# A nanobody against the RelE toxin

A lysine projects from the C-terminal helix of the target, its positive charge set among alanines, leucines and a nearby phenylalanine. The target is the addiction module toxin RelE, or possibly one domain of it, from an unclassified Candidatus Peregrinibacteria organism. All structures and binding effects described here were computed, and none was measured.

Target sequence: MYKIVITEHFKKQLKKLVKKDRFLKERVINTLNCFDKNQSIAIGRAIFKIRIQGLGKGKSGGYRLYIFLLEAEGILAPICIYSKNDIESISFDELADHFRLIKAELASLL

Starting nanobody: QVQLVESGGGLVQVGGSLRLSCVVSGSVSNLPLVGWYRQAPGKRREMVADILGSSPPTYAGSVKGRFTISRDNAKKTSYLQMNNVKPEDTGVYYCRLYLGGSYWGQGTQVTVSS

Predicted complex (target, then binder):
């Protein structure tokens, strides 16, 4: 069981999306609570990408959630989230920027 | 009062190797987020590598496979092993410690010559 740490940087991202999807916060929290690294897609060292269902019933919409696992410390922290309705994908540079910002917050806990 | 002192800079031939060290002194029990940055003349300071906790290190694309960052918490020291150096690696290298705020060293010059 991991300690879930929600950084201020991630909260700001989530807040923007919750304006259009009132139950997104609940789905994100449930996803983090149910995280199983053995059933998740790793996209790098300690970084995982997870799909979150959107409001629509069809194929459109949905979200991508990137999470960071500090396994030895038992910490799970979301890096960033974006809506597939707004953009198709984020660049490696954009992900790296988000990652750098949440790392600074996480360092204060260690 | 936390102080960071870089060392190991100097002149190195293209394709050569150099090891930088950063010793952290003061009231510090560990190095929770330590990294190396560099600044070439006329350019912005850029991240080279860092380590957060026990996570795998993160590297800039331009140095991946050539540079290795490490940390020795007992010695309060971070190292940057620079292998197969290129002219583009020339610059001042800074150590950074994040501990409730950022602490920077004064920098150590690395000059890659042919």

Numbering runs sequentially along each chain and follows no antibody scheme. In the starting model, the target's Lys103 formed a salt bridge with Asp50 in the nanobody's CDR2 loop, while CDR1 and CDR3 lay against the same helix. Each round made substitutions in the parent sequence, the best nanobody up to that point, and was compared with it.

## CDR1 and CDR2 along the helix

Round 1 combined P32D+L52F. The binder's Pro32 had rested on the target's Ala107 and Leu110, and its Leu52 on those residues plus Phe68, Leu70, Lys103 and Leu106. The pair was computed to be strongly unfavorable, and no reliable complex emerged. A carboxylate against nonpolar side chains may have been costly, although the two effects could not be separated.

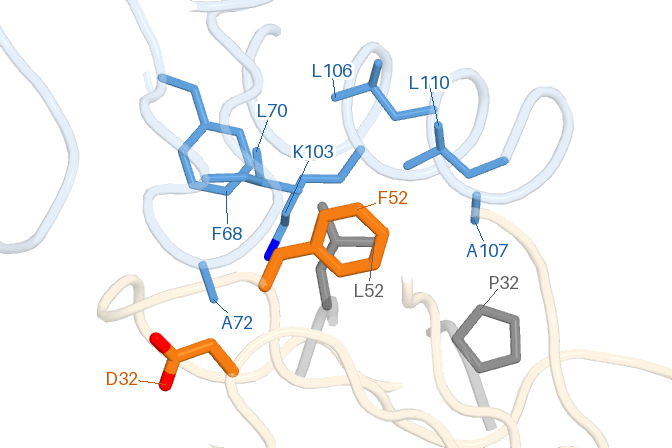
P32D+L52F near the target's Phe68, Ala107 and Leu110, with old side chains gray, new ones orange and target residues blue. Throughout, dashed lines are the polar contacts of just the one model drawn; the text counts only contacts that most of the models share.

In round 2, L52R+G53Y+P57K replaced the same leucine, a glycine that grazed the target's Glu73 and Leu110, and a proline with no lasting contact. The variant came out far behind in the prediction and could not be placed with confidence. Arginine at 52 would have brought positive charge into a largely nonpolar patch beside the target's Lys103, a plausible source of trouble.

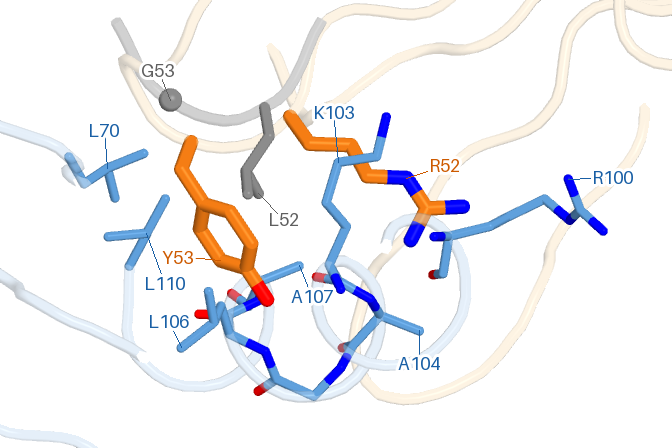
L52R+G53Y laid onto the parent's pose near the target's Leu70, Lys103 and Leu106.

Round 3 tested G53D+P56Y+Y98S. Besides Gly53, it altered Pro56, which leaned on the target's Arg45, and Tyr98, which covered the target's Ala104 and Ala107. The set was expected to reduce affinity, and its binding geometry was uncertain. Aspartate at 53 might have been repelled by the target's Glu73.

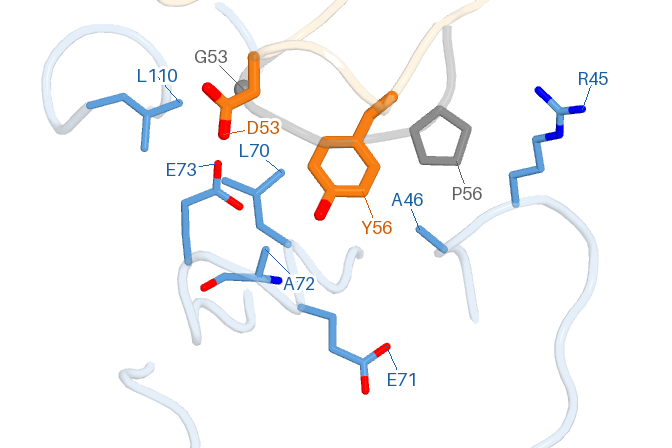
G53D+P56Y superimposed on the parent's pose beside the target's Arg45 and Glu73.

P32G+G53L+L99R followed in round 4, changing the proline on the target's Ala107 and Leu110, the glycine near its Glu73, and a CDR3 leucine with no regular partner. This combination came out ahead in the prediction and became the parent sequence. Leu53 now packed against the target's Glu73 and Leu110, while Gly32 and Arg99 held no steady contacts. The binder's Pro56 also reached the target's Ala46, and Leu52 let go of the target's Leu110. Filling the space beside the former glycine may have helped, though all three substitutions shared the result.

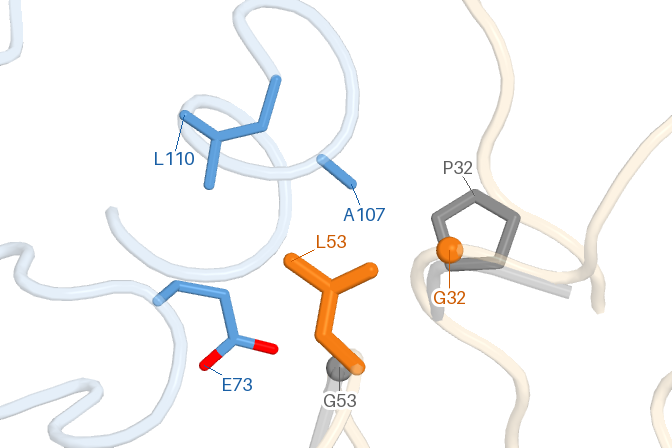
P32G+G53L with the target's Glu73, Ala107 and Leu110.

## The polar contacts of CDR2

Round 5 introduced D50N+S55N+G100A. The binder's Asp50 had paired with the target's Lys103, Ser55 had lain against its Phe68, and Gly100 had brushed its Ser108. The substitutions were expected to reduce affinity sharply, and the model settled on no dependable pose. Asparagine resembles aspartate in shape but lacks its charge, making loss of the salt bridge a likely contributor.

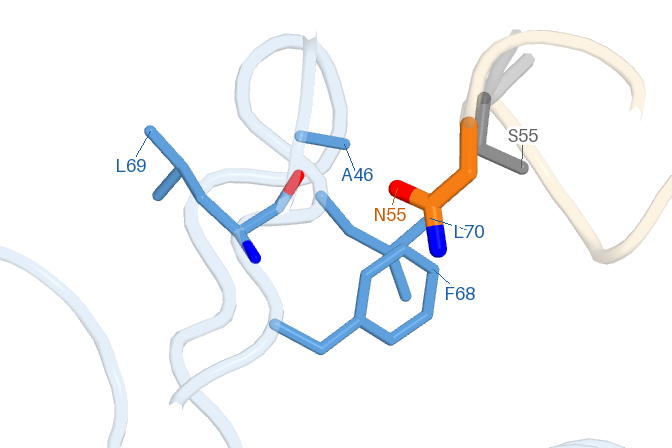
S55N laid onto the parent's pose near the target's Ala46, Phe68 and Leu70.

In round 6, S54N+P56K replaced a serine that hydrogen-bonded to the target's Glu73, through both backbone and side chain, and the proline on its Arg45 and Ala46. The pair was computed to be unfavorable. Asn54 only skimmed the target's Ala72 and Glu73, and Lys56 found no stable partner. The binder's Thr58 and Tyr59 picked up contacts with the target's Arg45, but Leu33 left the target's Ala107 and Ser55 left its Phe68. The loop appeared to have shifted on losing its hydrogen bonds and rigid proline.

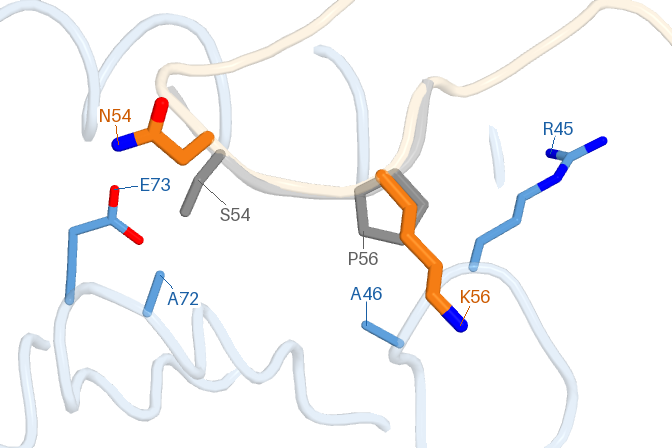
S54N+P56K with the target's Arg45, Ala46, Ala72 and Glu73.

Round 7 examined L53Y+S55R+T58R. Leu53 had packed on the target's Glu73 and Leu110, Ser55 had touched its Phe68, and Thr58 had hydrogen-bonded to its Lys103. The prediction put this variant far behind, without a credible bound arrangement. All three side chains grew, so crowding was possible, as was repulsion between Arg58 and the target's lysine.

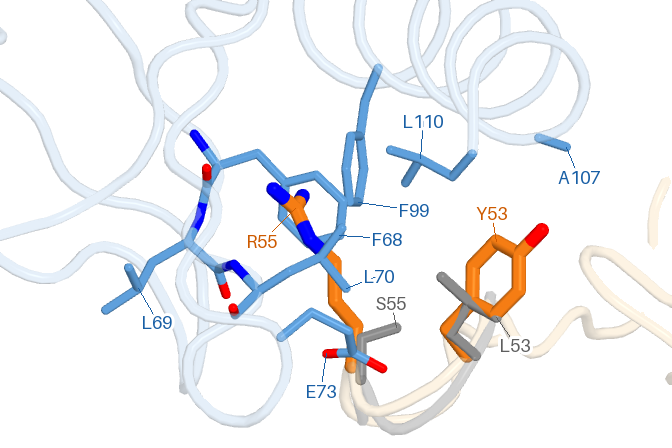
L53Y+S55R overlaid on the parent's pose near the target's Phe68, Leu70 and Glu73.

## The helix face and the Phe68 patch

Round 8 made Y98D+G100R in CDR3, where the tyrosine had rested on the target's Ala104 and the glycine had just reached its Ser108. The pair was expected to enhance affinity and was carried forward. Asp98 still packed on Ala104, and the new arginine touched Ser108 only lightly. The binder's Arg99 gained a hydrogen bond to the backbone of the target's Ala107, while Leu33 lost contact with that alanine. A repositioned CDR3 may have let Arg99 reach the end of the helix, where exposed carbonyls suit a positive hydrogen-bond donor.

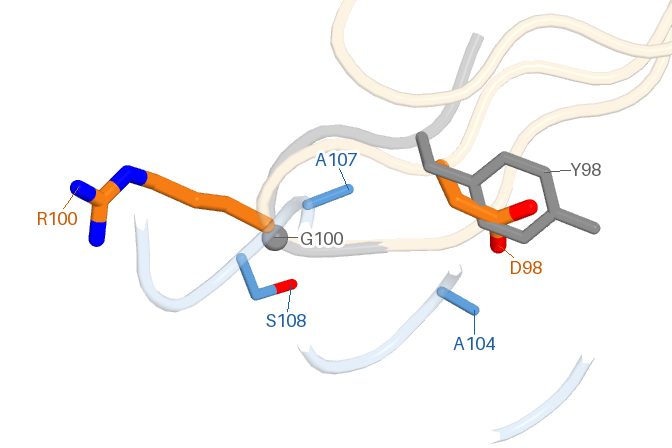
Y98D+G100R beside the target's Ala104, Ala107 and Ser108.

S29F+L52F was the subject of round 9. Ser29 had made no lasting contact, whereas Leu52 had sat among the target's Phe68, Lys103, Leu106 and Ala107. The change was computed to be favorable, giving a new parent sequence. Phe52 kept those neighbors and Phe29 stayed off the target. The binder's Arg100 settled onto the target's Ser108, and Leu53 moved off its Leu110. The aromatic ring probably filled the patch more fully, which suggested that the loss in round 1 arose from Asp32 or the different background.

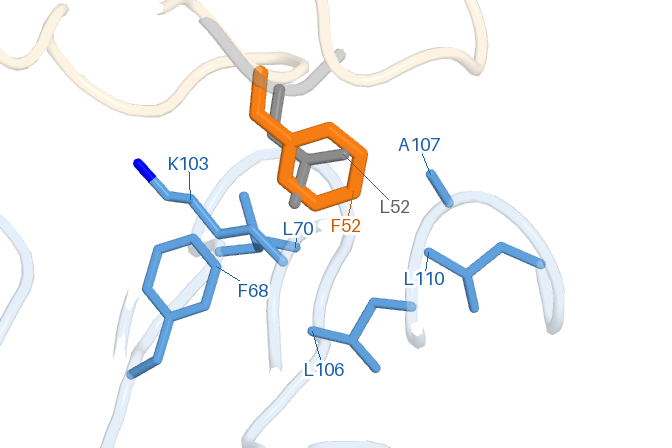
L52F among the target's Phe68, Lys103, Leu106 and Ala107.

Round 10 tried N30R+S55A+T58S. Asn30 had no steady partner, Ser55 lay on the target's Phe68, and Thr58 hydrogen-bonded to its Lys103. The variant came out ahead in the prediction and replaced the parent sequence. Ala55 and Ser58 preserved their predecessors' contacts, and Arg30 added none. Alanine may have suited the aromatic surface better than a hydroxyl did, but the contacts alone did not explain the gain.

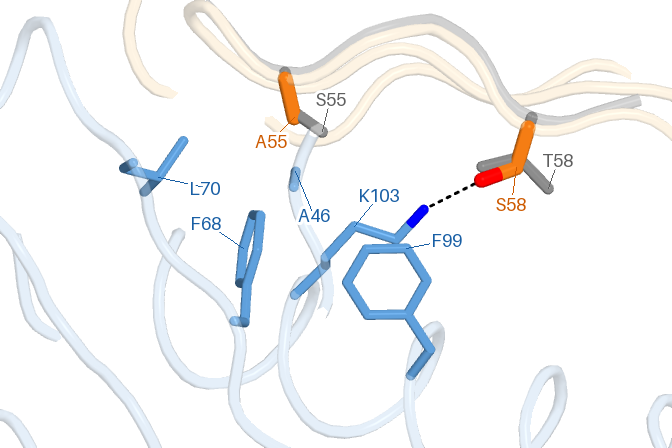
S55A+T58S near the target's Phe68, Phe99 and Lys103.

In round 11, F52L+D98N+R100P altered the phenylalanine in the nonpolar patch, the aspartate on the target's Ala104, and the arginine that now packed on its Ser108 and bonded to it through the backbone. A large reduction in affinity was expected. Leu52 retained the same partners, but Asn98 only grazed the target's Ala104 and Ala107, and Pro100 scarcely met its Ser108. Proline has no backbone NH to donate, which may explain the lost bond. A like-charge approach between the binder's Arg96 and the target's Arg100 also vanished, evidently without compensating.

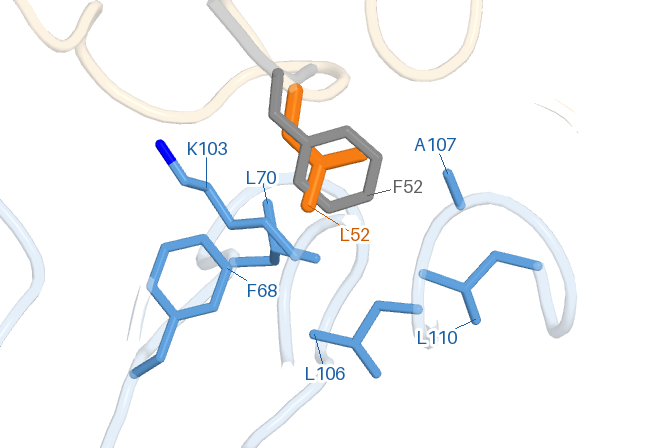
F52L among the target's Phe68, Leu70, Lys103 and Leu106.

Round 12 applied S54L+S58M+D98I to the serines bonded to the target's Glu73 and Lys103 and the aspartate on its Ala104. These were computed to be highly unfavorable. Leu54 packed on the target's Ala72 and Glu73 but kept only the backbone hydrogen bond. Met58 lay on the target's Phe99 and Arg100, and Ile98 stayed on its Ala104. The binder's Arg100 lost its bond to the target's Ser108. Added nonpolar contact seemed a poor exchange for hydrogen bonds to charged residues.

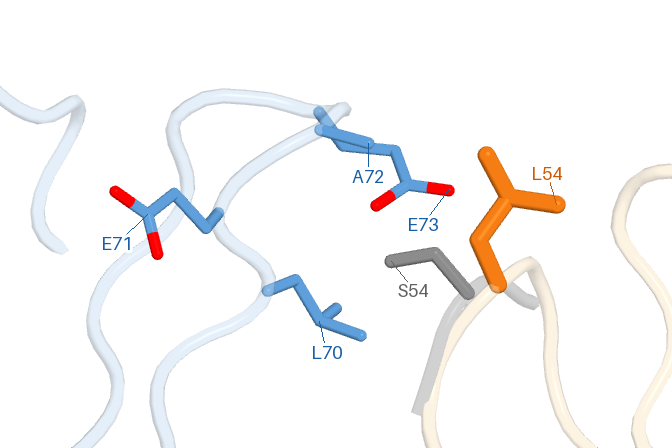
S54L beside the target's Leu70, Ala72 and Glu73.

Round 13 paired L33V+P56V, replacing a leucine on the target's Lys103 and Ala104 and the proline on its Arg45. The pair fell well behind in the prediction. Val33 reached only Lys103, while Val56 maintained the Arg45 contact. The binder's Arg100 traded its bond to the target's Ser108 for one to the backbone of Leu110. Valine may have been too short at 33, or less able than proline to shape the loop at 56.

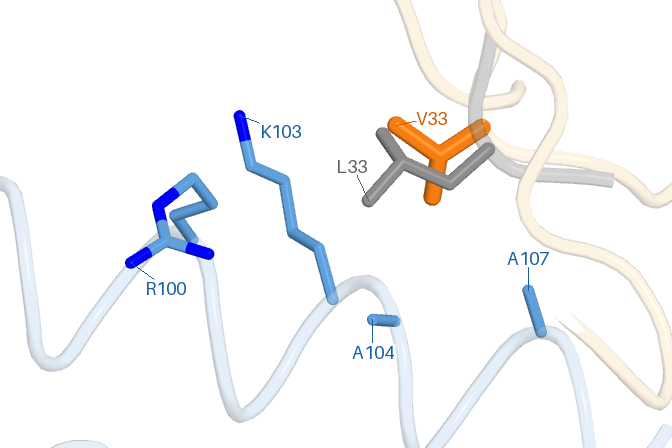
L33V near the target's Lys103, Ala104 and Ala107.

## The surroundings of Lys103

Round 14 placed G32R+L33R in CDR1, where Gly32 had lightly touched the target's Ala107 and Leu33 had covered its Lys103 and Ala104. Affinity was expected to drop steeply, and no trustworthy complex was obtained. Long cationic side chains probably fitted poorly against small alanines and a lysine.

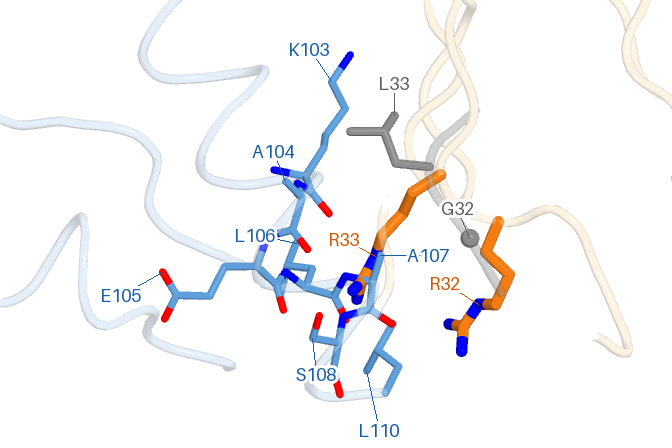
G32R+L33R laid onto the parent's pose along the target's Lys103, Ala104 and Ala107.

In round 15, L31I+D50Y+A55Y changed a leucine that skimmed the target's Ala107 and Leu110, the aspartate paired with its Lys103, and the alanine on its Phe68. The set was computed to be very unfavorable, with the pose unresolved. As in round 5, the salt-bridging charge was removed while position 55 grew, and either could have been responsible.

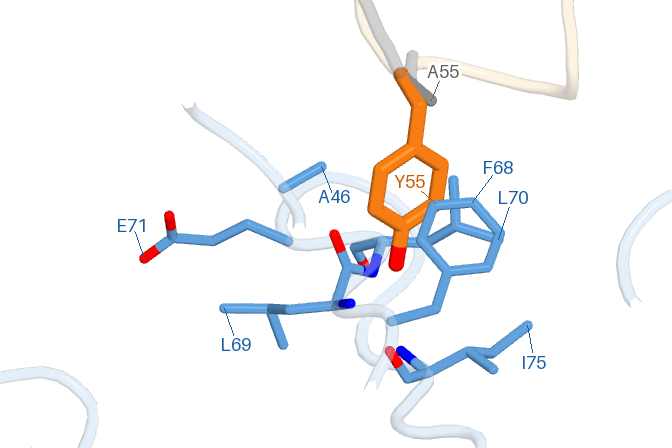
A55Y superimposed on the parent's pose near the target's Ala46, Phe68 and Leu70.

Round 16 used F52I+G101N. Phe52 had spanned the target's Phe68, Lys103, Leu106 and Ala107, and Gly101 had brushed its Ser108. The variant came out far behind in the prediction. Ile52 reached only Phe68 and Lys103, and Asn101 had no steady partner. The binder's Arg100 released the target's Ser108, although Arg99 gained a backbone bond to it. The smaller, beta-branched isoleucine probably left the patch underfilled.

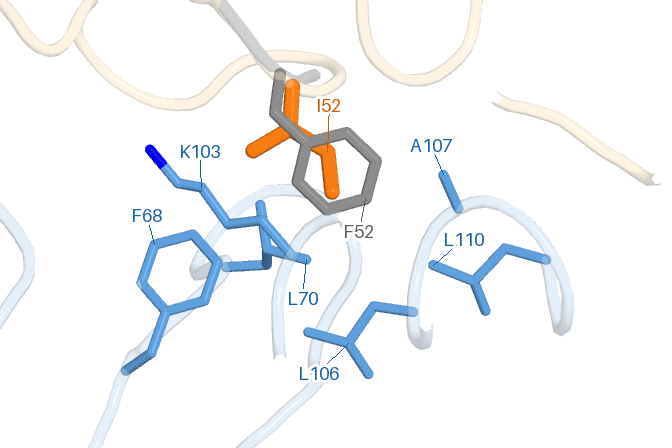
F52I among the target's Phe68, Lys103, Leu106 and Ala107.

L31M+P56F+S58N, in round 17, replaced the leucine near the target's Ala107 and Leu110, the proline on its Arg45, and the serine bonded to its Lys103. A marked loss of affinity was expected, and the binder's placement was unreliable. No contacts could explain the result, though every replacement of Pro56 had now accompanied a predicted loss.

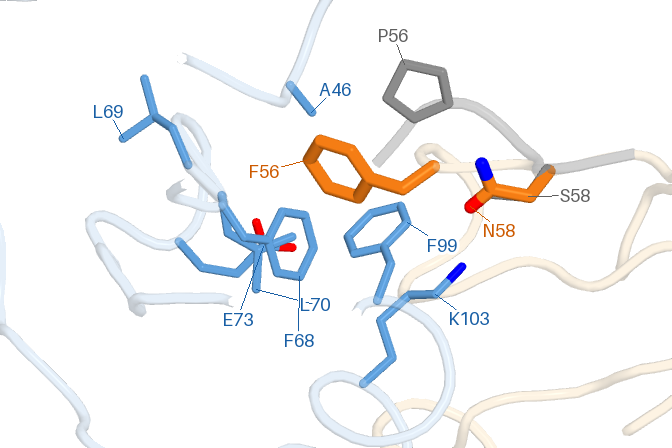
P56F+S58N overlaid on the parent's pose near the target's Ala46, Phe68 and Lys103.

Round 18 tested S58V+R99N, removing the hydroxyl bonded to the target's Lys103 and the arginine bonded to the backbone of its Ala107 and Leu110. The pair was computed to be unfavorable. Val58 took over from Pro56 on the target's Arg45, which the binder's Lys64 also approached despite their like charges. Asn99 made a backbone bond to the target's Ser108, but the binder's Arg100 lost its hold there. Neither new side chain seemed able to replace the original hydrogen bonds.

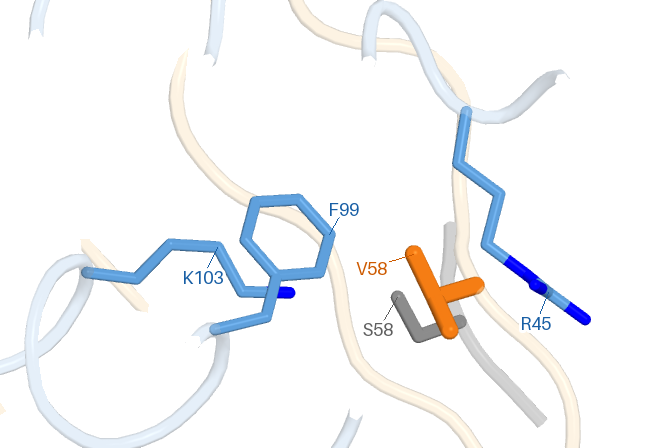
S58V with the target's Arg45, Phe99 and Lys103.

## What the target wants from a binder

The best design was the product of round 10, carrying S29F+N30R+P32G+L52F+G53L+S55A+T58S+Y98D+L99R+G100R. It came out far ahead of the starting nanobody in the prediction, with a confidently modelled interface.

Final nanobody: QVQLVESGGGLVQVGGSLRLSCVVSGSVFRLGLVGWYRQAPGKRREMVADIFLSAPPSYAGSVKGRFTISRDNAKKTSYLQMNNVKPEDTGVYYCRLDRRGSYWGQGTQVTVSS

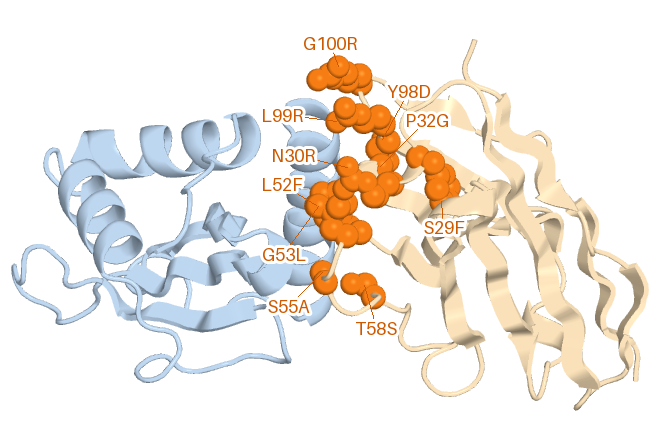
The whole final complex, with the target pale blue, the binder pale orange and side chains that differ from the start as orange spheres.

Because substitutions were always tested in groups, the preferences at single positions remain inferences. Around the target's Lys103, the predictions favored a carboxylate at binder position 50, a small hydroxyl at 58 and leucine at 33. They favored phenylalanine at 52 for the patch formed by the target's Phe68, Leu106 and Ala107, with a small residue such as alanine at 55. Toward the target's Glu73 they preferred leucine at 53 and serine at 54, and against its Arg45, proline at 56. In CDR3 they favored aspartate at 98 on the target's Ala104, with arginines at 99 and 100 bonding to the end of the helix.

The predictions disfavored variants that removed the charge at binder position 50, put charge at 32, 33 or 52, placed tyrosine at 53, or enlarged 55. They also went against those that replaced Pro56 or gave up the hydroxyls at 54 and 58.